The target is an M67 family metallopeptidase from Novosphingobium.

Target sequence: MALFPPMLHNMGTRITVSRSALEALLAEAAGAHPLECCGLLWAGAGLDVARIEPCANVAENPADSFEIDPAALIAAHKAERAGEGRLAGYYHSHPNGRSGPSGRDRVQATGDGRQWAIVAGGAVTWWSDDPSGFTPLSYQTPSS

Starting binder: MERAREIEKELEQVIDYLKEIQREYEAGKSLDPEEQERSFKWALNLYIKVLRRYIRVLEKALRQ

The predicted pose of the binder on its target:
């Protein structure tokens, strides 16, 4: 017998996000409007997401797409190898208010199992980049 | 000529990214199979992102 029914276990799966990371995500999206912002999500302090790292959006059309500067992605890998952080995933904003992955987001995804946070309409939605596509995640802010 | 120089600089930047990815992959090689697999997948994923950018730069050059 499986340890847990898969549906009940999956329904209760939540990631933990610091309040400061959430506030930073909302602030970055507001400050970048009407362009998409983007950057990195870092784990730490017992949380799945403890802080964000804003990155340059180097997309050709930053009003409706995002591309994280490859230099930041290379630097993130170097930091992980040095034990200086654990990369949880990526974030970007949708100035048009779309609260989930766009068709363009689905094309960019590589199925690497990292998290994507999407900021739209003053709220954040969370997704897992699974090999089969994006899976929605719930989240909580511990100590709240 | 100025436009051509700008495109050449963009292409050089992409090539530099590819070289840096290779250097980081080589630097992160490990005898631990799990660490090596993680490093290999990192390199593949980042190569894909950078190659997609390379294609976009080439397409932009043809449009201009």
């Amino acid at each position: 017998m499986a340890l847990f029914p898969p549906m009940l276990h999956n329904m209760g799966t939540r990631i933990t996000v610091s309040r400061s990371a959430l506030e930073a995500l909302l602030a970055e999206a507001a400050g970048a409007h009407p362009l998409e912002c983007c950057g990195l999500l870092w784990a730490g302090a017992g949380l799945d997401v403890a802080r964000i790292e804003p990155c340059a959006n180097v997309a050709e059309n930053p009003a409706d797409s995002f591309e994280i500067d490859p230099a930041a992605l290379i630097a993130a890998h170097k930091a992980e190898r040095a034990g200086e952080g654990r990369l949880a995933g990526y974030y970007h904003s949708h100035p048009n208010g779309r609260s989930g992955p766009s068709g363009r987001d689905r094309v960019q995804a590589t199925g690497d199992g990292r998290q994507w946070a999407i900021v739209a309409g003053g709220a954040v939605t969370w997704w897992s980049d699974d090999p089969s596509g994006f899976t929605p995640l719930s989240y909580q802010t511990p100590s709240s | 000529m100025e436009r051509a120089r700008e495109i050449e600089k963009e292409l050089e930047q992409v090539i530099d990214y590819l070289k840096e990815i290779q250097r980081e992959y080589e630097a992160g090689k490990s005898l631990d199979p799990e660490e090596q697999e993680r490093s290999f997948k990192w390199a593949l994923n980042l190569y894909i992102k950078v190659l997609r950018r390379y294609i976009r730069v080439l397409e932009k050059a043809l449009r201009q």

All structures and changes in binding described here come from computation, not measurement.

## V50W

On the matter of V50W, predicted binding suffers badly. In the starting design, our first reference, V50 on binder helix 2 rests against the target's P70. With tryptophan there, the binder cannot be placed reliably. Valine probably fits a space too tight for an indole ring.

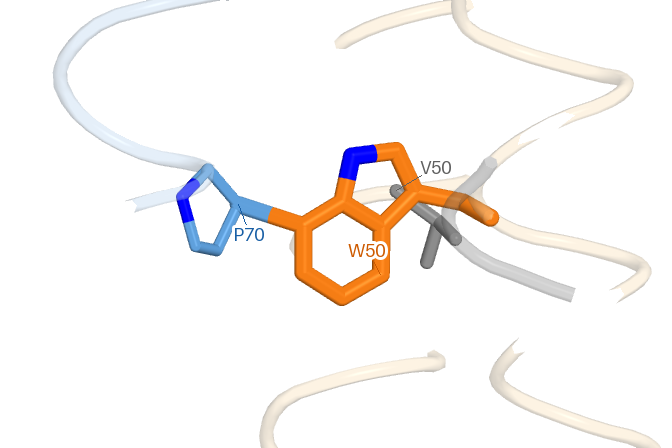
V50W beside target P70, with the old side chain in gray, the new one in orange and target residues in blue. In every panel, a dashed line is a polar contact in that particular model; some don't hold up in repeat predictions, and the text doesn't count them.

## Y17I

For the Y17I variant, the predicted affinity improves. Y17, on binder helix 1, hydrogen bonds to target D69 and lies against P70 and A71, whereas isoleucine only grazes target P70 and I74. Meanwhile, binder E24 trades its salt bridge to target K78 for a hydrogen bond and packing with H77, and binder W42 reaches target I74. The smaller side chain may let these neighbors settle better. This variant becomes the reference.

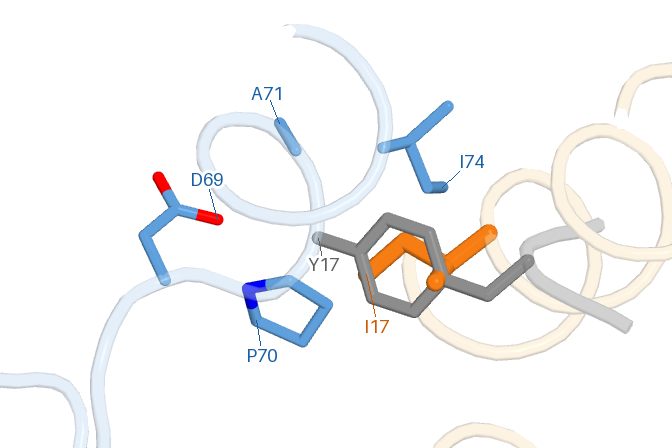
Y17I with target D69, P70, A71 and I74.

## L46Y

Predicted binding after L46Y is much weaker. L46, on binder helix 2, nestles against target L73 and I74, and the tyrosine variant has no dependable docking position. This greasy patch likely suits leucine better than a long, rigid ring with a polar tip.

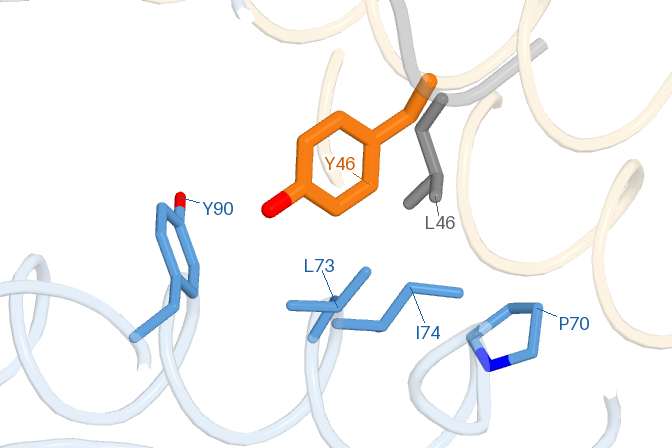
L46Y with target P70, L73, I74 and Y90.

## R56L

With R56L, predicted binding is essentially unaffected. R56, late in binder helix 2, forms salt bridges with the target's loop residues E60 and E67, while leucine just brushes E60. Exposed charge pairs often contribute little because water competes for them, which may apply here. The reference keeps arginine.

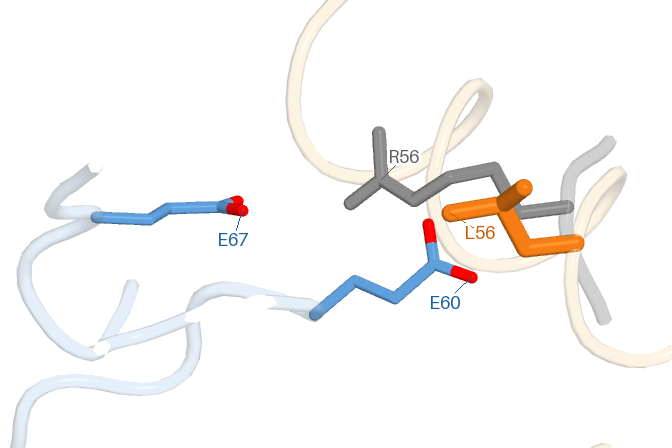
R56L near target E60 and E67.

## E20V

For the E20V variant, the computed affinity declines sharply. On binder helix 1, E20's salt bridge to target K78 gives way to a valine contact with target I74. Binder E24 and S39 gain hydrogen bonds to target R81, but I21 loses target I74 and E24 loses its hydrogen bond to target H77. Removing an acid near basic target residues is a plausible cost, as is valine's modest helix propensity.

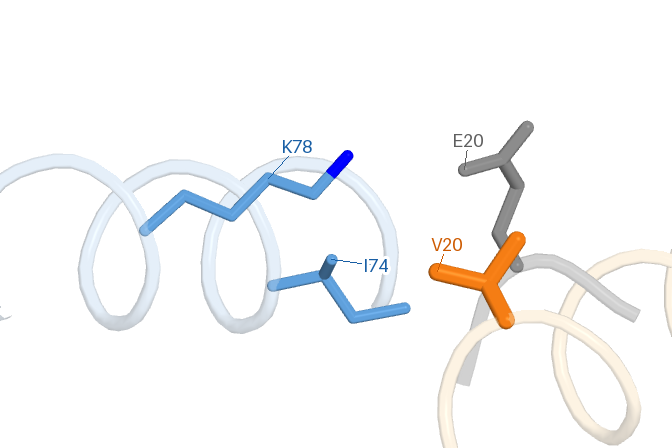
E20V with target I74 and K78.

## E20D

Predicted binding after E20D is about the same, and glutamate stays. The shorter aspartate gives up the salt bridge to target K78 and only skims target I74, so that particular bridge cannot be the whole explanation for the valine result. Keeping a negative charge in the area may be enough.

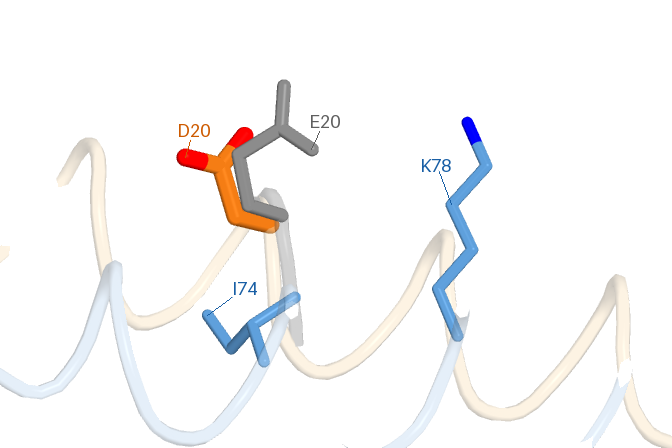
E20D with target I74 and K78.

## A27L

As for A27L, modelled binding suffers. Alanine and leucine alike make only glancing contact with target R81 from binder helix 1, so the extra bulk buys no real packing. Binder E24 also loses its hydrogen bond to target H77, which could account for the drop.

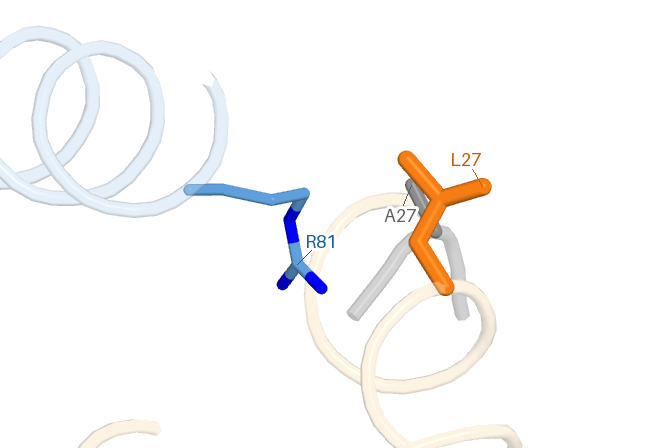
A27L near target R81.

## R53I

For the R53I variant, the predicted affinity declines. R53, on binder helix 2, is only loosely in touch with target V58 and P70. Isoleucine sits more firmly against P70, and binder K49 gains contact with target L73, so the contacts don't explain the loss. Perhaps a positive charge is useful near the target's acidic E60 and E67.

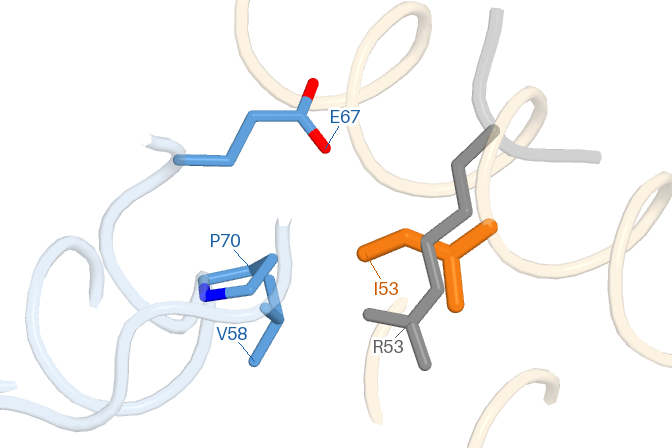
R53I with target V58, E67 and P70.

## W42Y

Computed binding after W42Y is weaker. W42, on binder helix 2, lies against target I74 and H77. Tyrosine keeps H77, leaves I74, touches target L73, L87 and R114, and hydrogen bonds to the L73 backbone. Binder A27, S39 and N45 also gain contacts. These additions don't explain a decline, though tryptophan's broader face may simply cover this surface better.

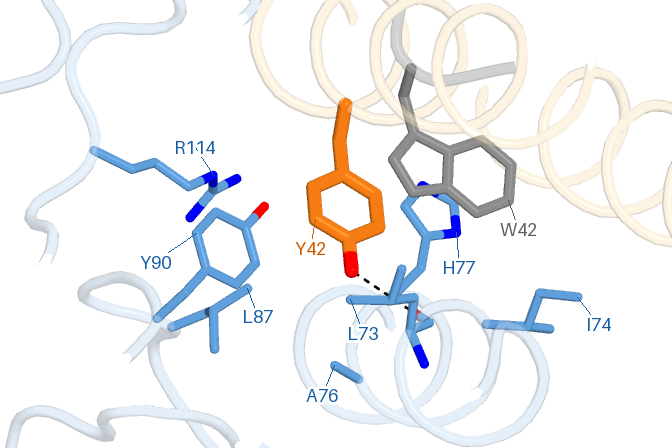
W42Y with target residues including L73, I74, H77, L87 and R114.

## E24D

On the matter of E24D, predicted binding improves. E24, on binder helix 1, touches target H77 and K78, hydrogen bonds to H77 and forms a salt bridge with R81. Aspartate keeps only the bridge, and the binder shifts on the target. Binder I21, W42 and L46 leave target I74 while E10 and Q13 move onto it, bringing E10 near the like-charged target D69. The shorter acid may favor a better overall seating, although the individual contacts don't show why. This variant is the new reference.

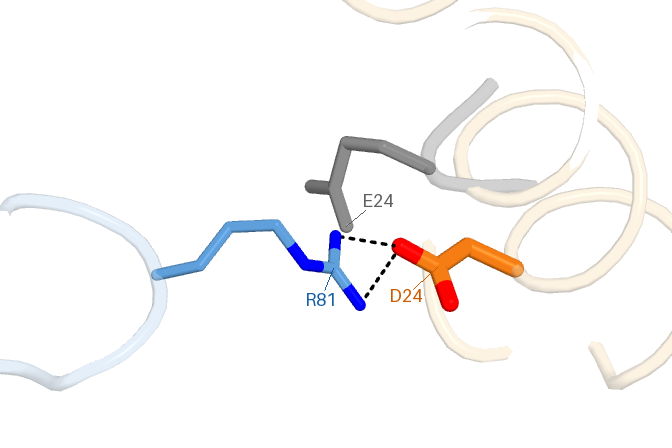
E24D with target R81, the old binder overlaid on the new pose.

## E10V

For the E10V variant, the predicted affinity falls steeply. E10, early in binder helix 1, leans on target I74 close to D69, so removing its charge might look helpful. But valine makes no lasting contact, and the binder moves again: Q13 and V14 lose target I74, and I17 loses target H77. New links from binder E20 to target K78 and from D24 to target H77 don't compensate. Glutamate's reach may help hold this end of the helix in place.

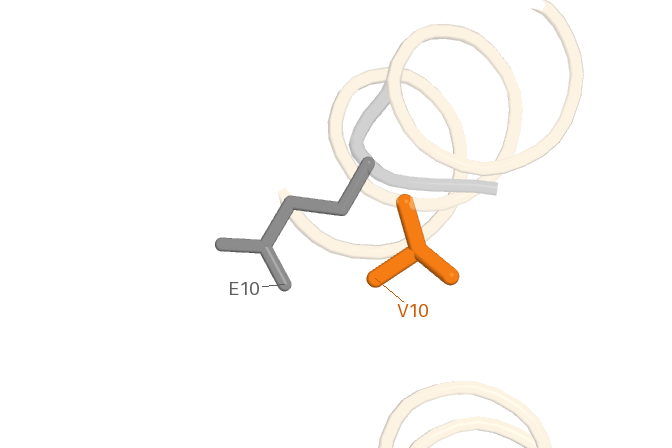
E10V, with the old binder overlaid on the new pose.

## E20P

Predicted binding after E20P is far weaker. In the current reference, binder E20 hydrogen bonds to target H77 and both lies against and pairs with target R81. Proline keeps none of this, and binder D24 loses its own bridge to R81. Binder E10 and W42 also lose contacts with target I74 and D112, respectively. Besides removing the acid, proline lacks a backbone NH and probably distorts helix 1.

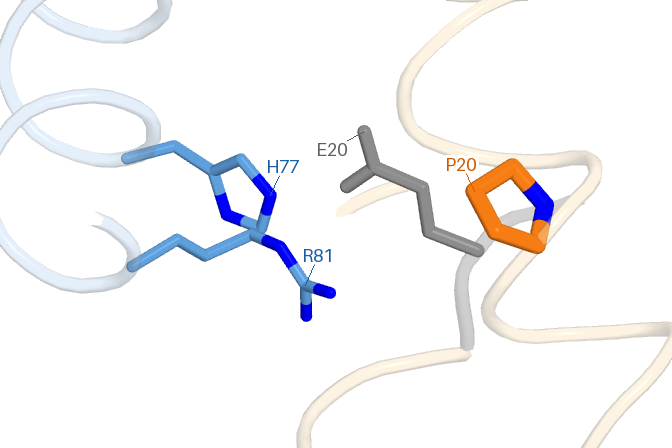
E20P with target H77 and R81.

## V14I

With V14I, modelled binding suffers heavily. V14, on binder helix 1, touches target I74, but isoleucine finds no stable partner. The binder shifts, taking E10 and Q13 off target I74 and putting E20 and I21 there instead. A snug fit may leave no room for even one more carbon.

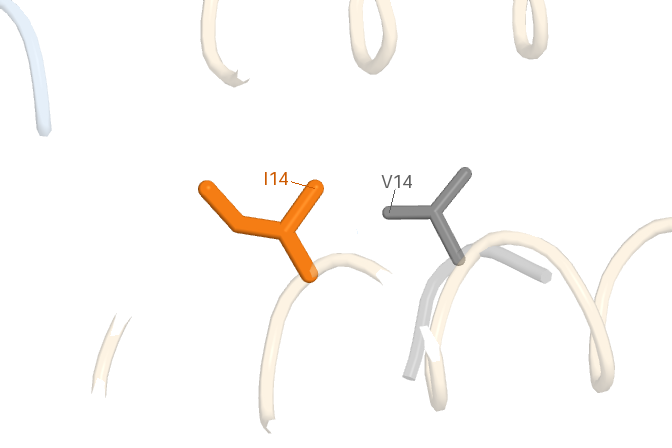
V14I, with the old binder overlaid on the new pose.

## E20F

For the E20F variant, the expected affinity drops greatly. Phenylalanine cannot reproduce binder E20's polar bonds to target H77 and R81, and no trustworthy complex emerges. With valine, proline and phenylalanine all faring badly and aspartate tolerated, negative charge looks like the common requirement.

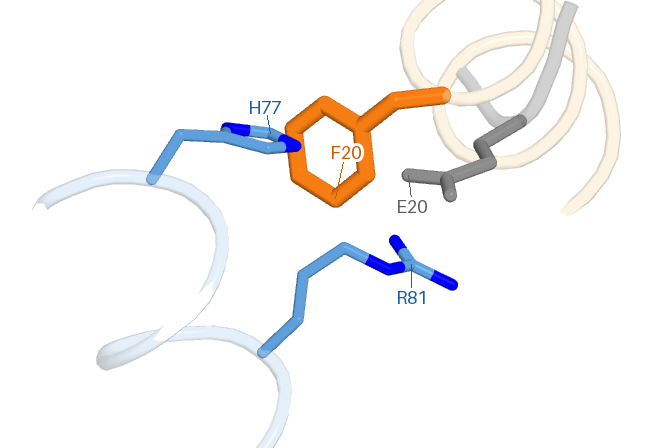
E20F with target H77 and R81, the variant overlaid on the earlier design's pose.

## I17Y

Predicted binding after I17Y is stronger. Binder I17 touches target H77, while the restored tyrosine spreads across target I74, H77 and K78, hydrogen bonding to H77 and the K78 backbone. The binder shifts: E10 moves from target I74 to P70, E20 gives up its hydrogen bond to target H77 and bridges to K78, and E35 pairs with target R81.

This reverses the earlier substitution, but in a different setting. With binder E24, tyrosine sat by target D69 and isoleucine was preferred. With D24, it reaches a site that seems to suit both its ring and its hydroxyl. The variant becomes the reference.

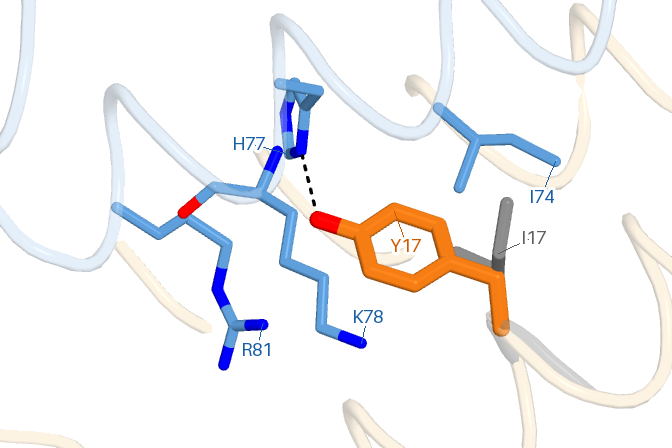
I17Y with target I74, H77, K78 and R81, the old binder overlaid on the new pose.

## K49Y

On the matter of K49Y, predicted binding suffers. K49, on binder helix 2, lies along target E67. Tyrosine keeps that contact and adds packing and a hydrogen bond with target Q108. However, binder R53 loses target V58 and E60, and binder E35 loses its bridge to target R81. Those losses, and the removal of a positive charge beside an acid, probably outweigh the gain.

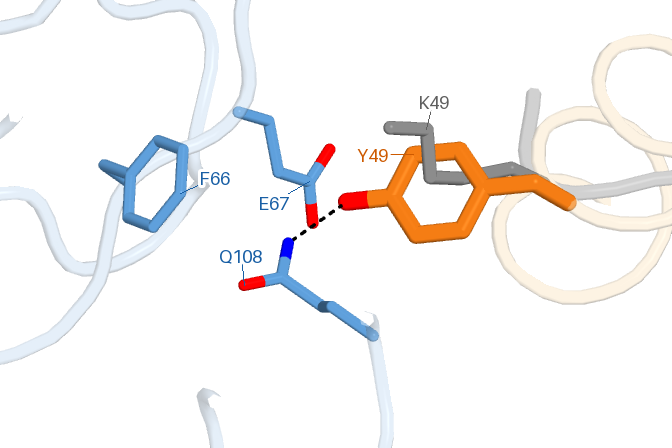
K49Y with target F66, E67 and Q108.

## Q36A

For the Q36A variant, the predicted affinity holds steady. Neither glutamine nor alanine at this spot on binder helix 2 has a persistent target contact, which likely explains the indifference. The reference keeps glutamine.

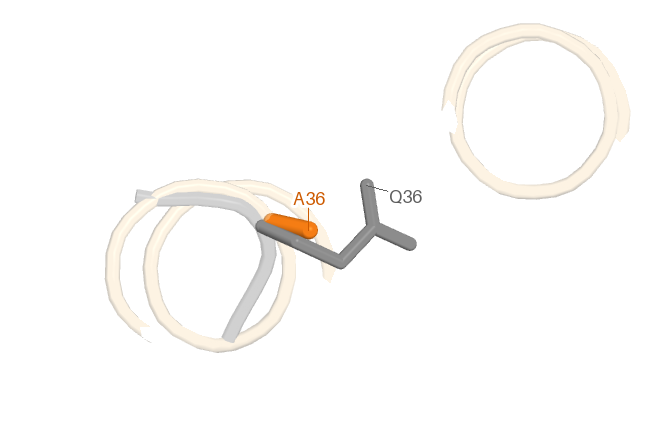
Q36A on the binder.

## What the target wants

The best design overall is the reference that emerged from I17Y: MERAREIEKELEQVIDYLKEIQRDYEAGKSLDPEEQERSFKWALNLYIKVLRRYIRVLEKALRQ

Its interface is confidently modelled, and it is predicted to bind far better than the starting design. Because position 17 returns to tyrosine, E24D is the only net substitution.

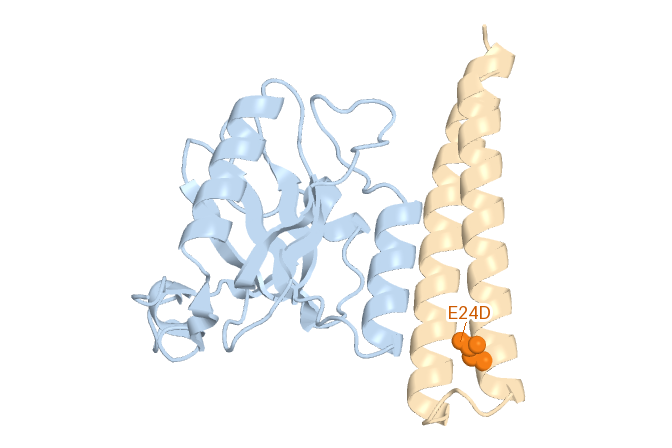
The final complex, with the target in pale blue, the binder in pale orange and the side chain that differs from the start as orange spheres.

The predictions favor closely fitted hydrophobic side chains against the target helix carrying P70, L73, I74 and H77. Binder V50 meets P70, L46 covers P70, L73 and I74, and W42 lies over L73 and H77. With D24 present, binder position 17 prefers tyrosine, which offers both packing and hydrogen bonding around target H77 and K78.

On either side of this core, the models favor complementary charges. Binder E20 pairs with target K78, and D24 and E35 pair with target R81. Position 20 appears to need an acid, and position 24 prefers the shorter one. At the target's acidic loops, binder K49 and R53 do better than the uncharged replacements tried, with R53 bridging to target E67. Binder positions 36 and 56 tolerate the changes tested.

The predictions argue against extra bulk at binder positions 14, 27, 46 and 50, tyrosine at 42, valine at 10, and nonpolar residues or proline at 20. They also favor judging each substitution in its current pose, since a small change can reseat the binder and reverse what another position prefers.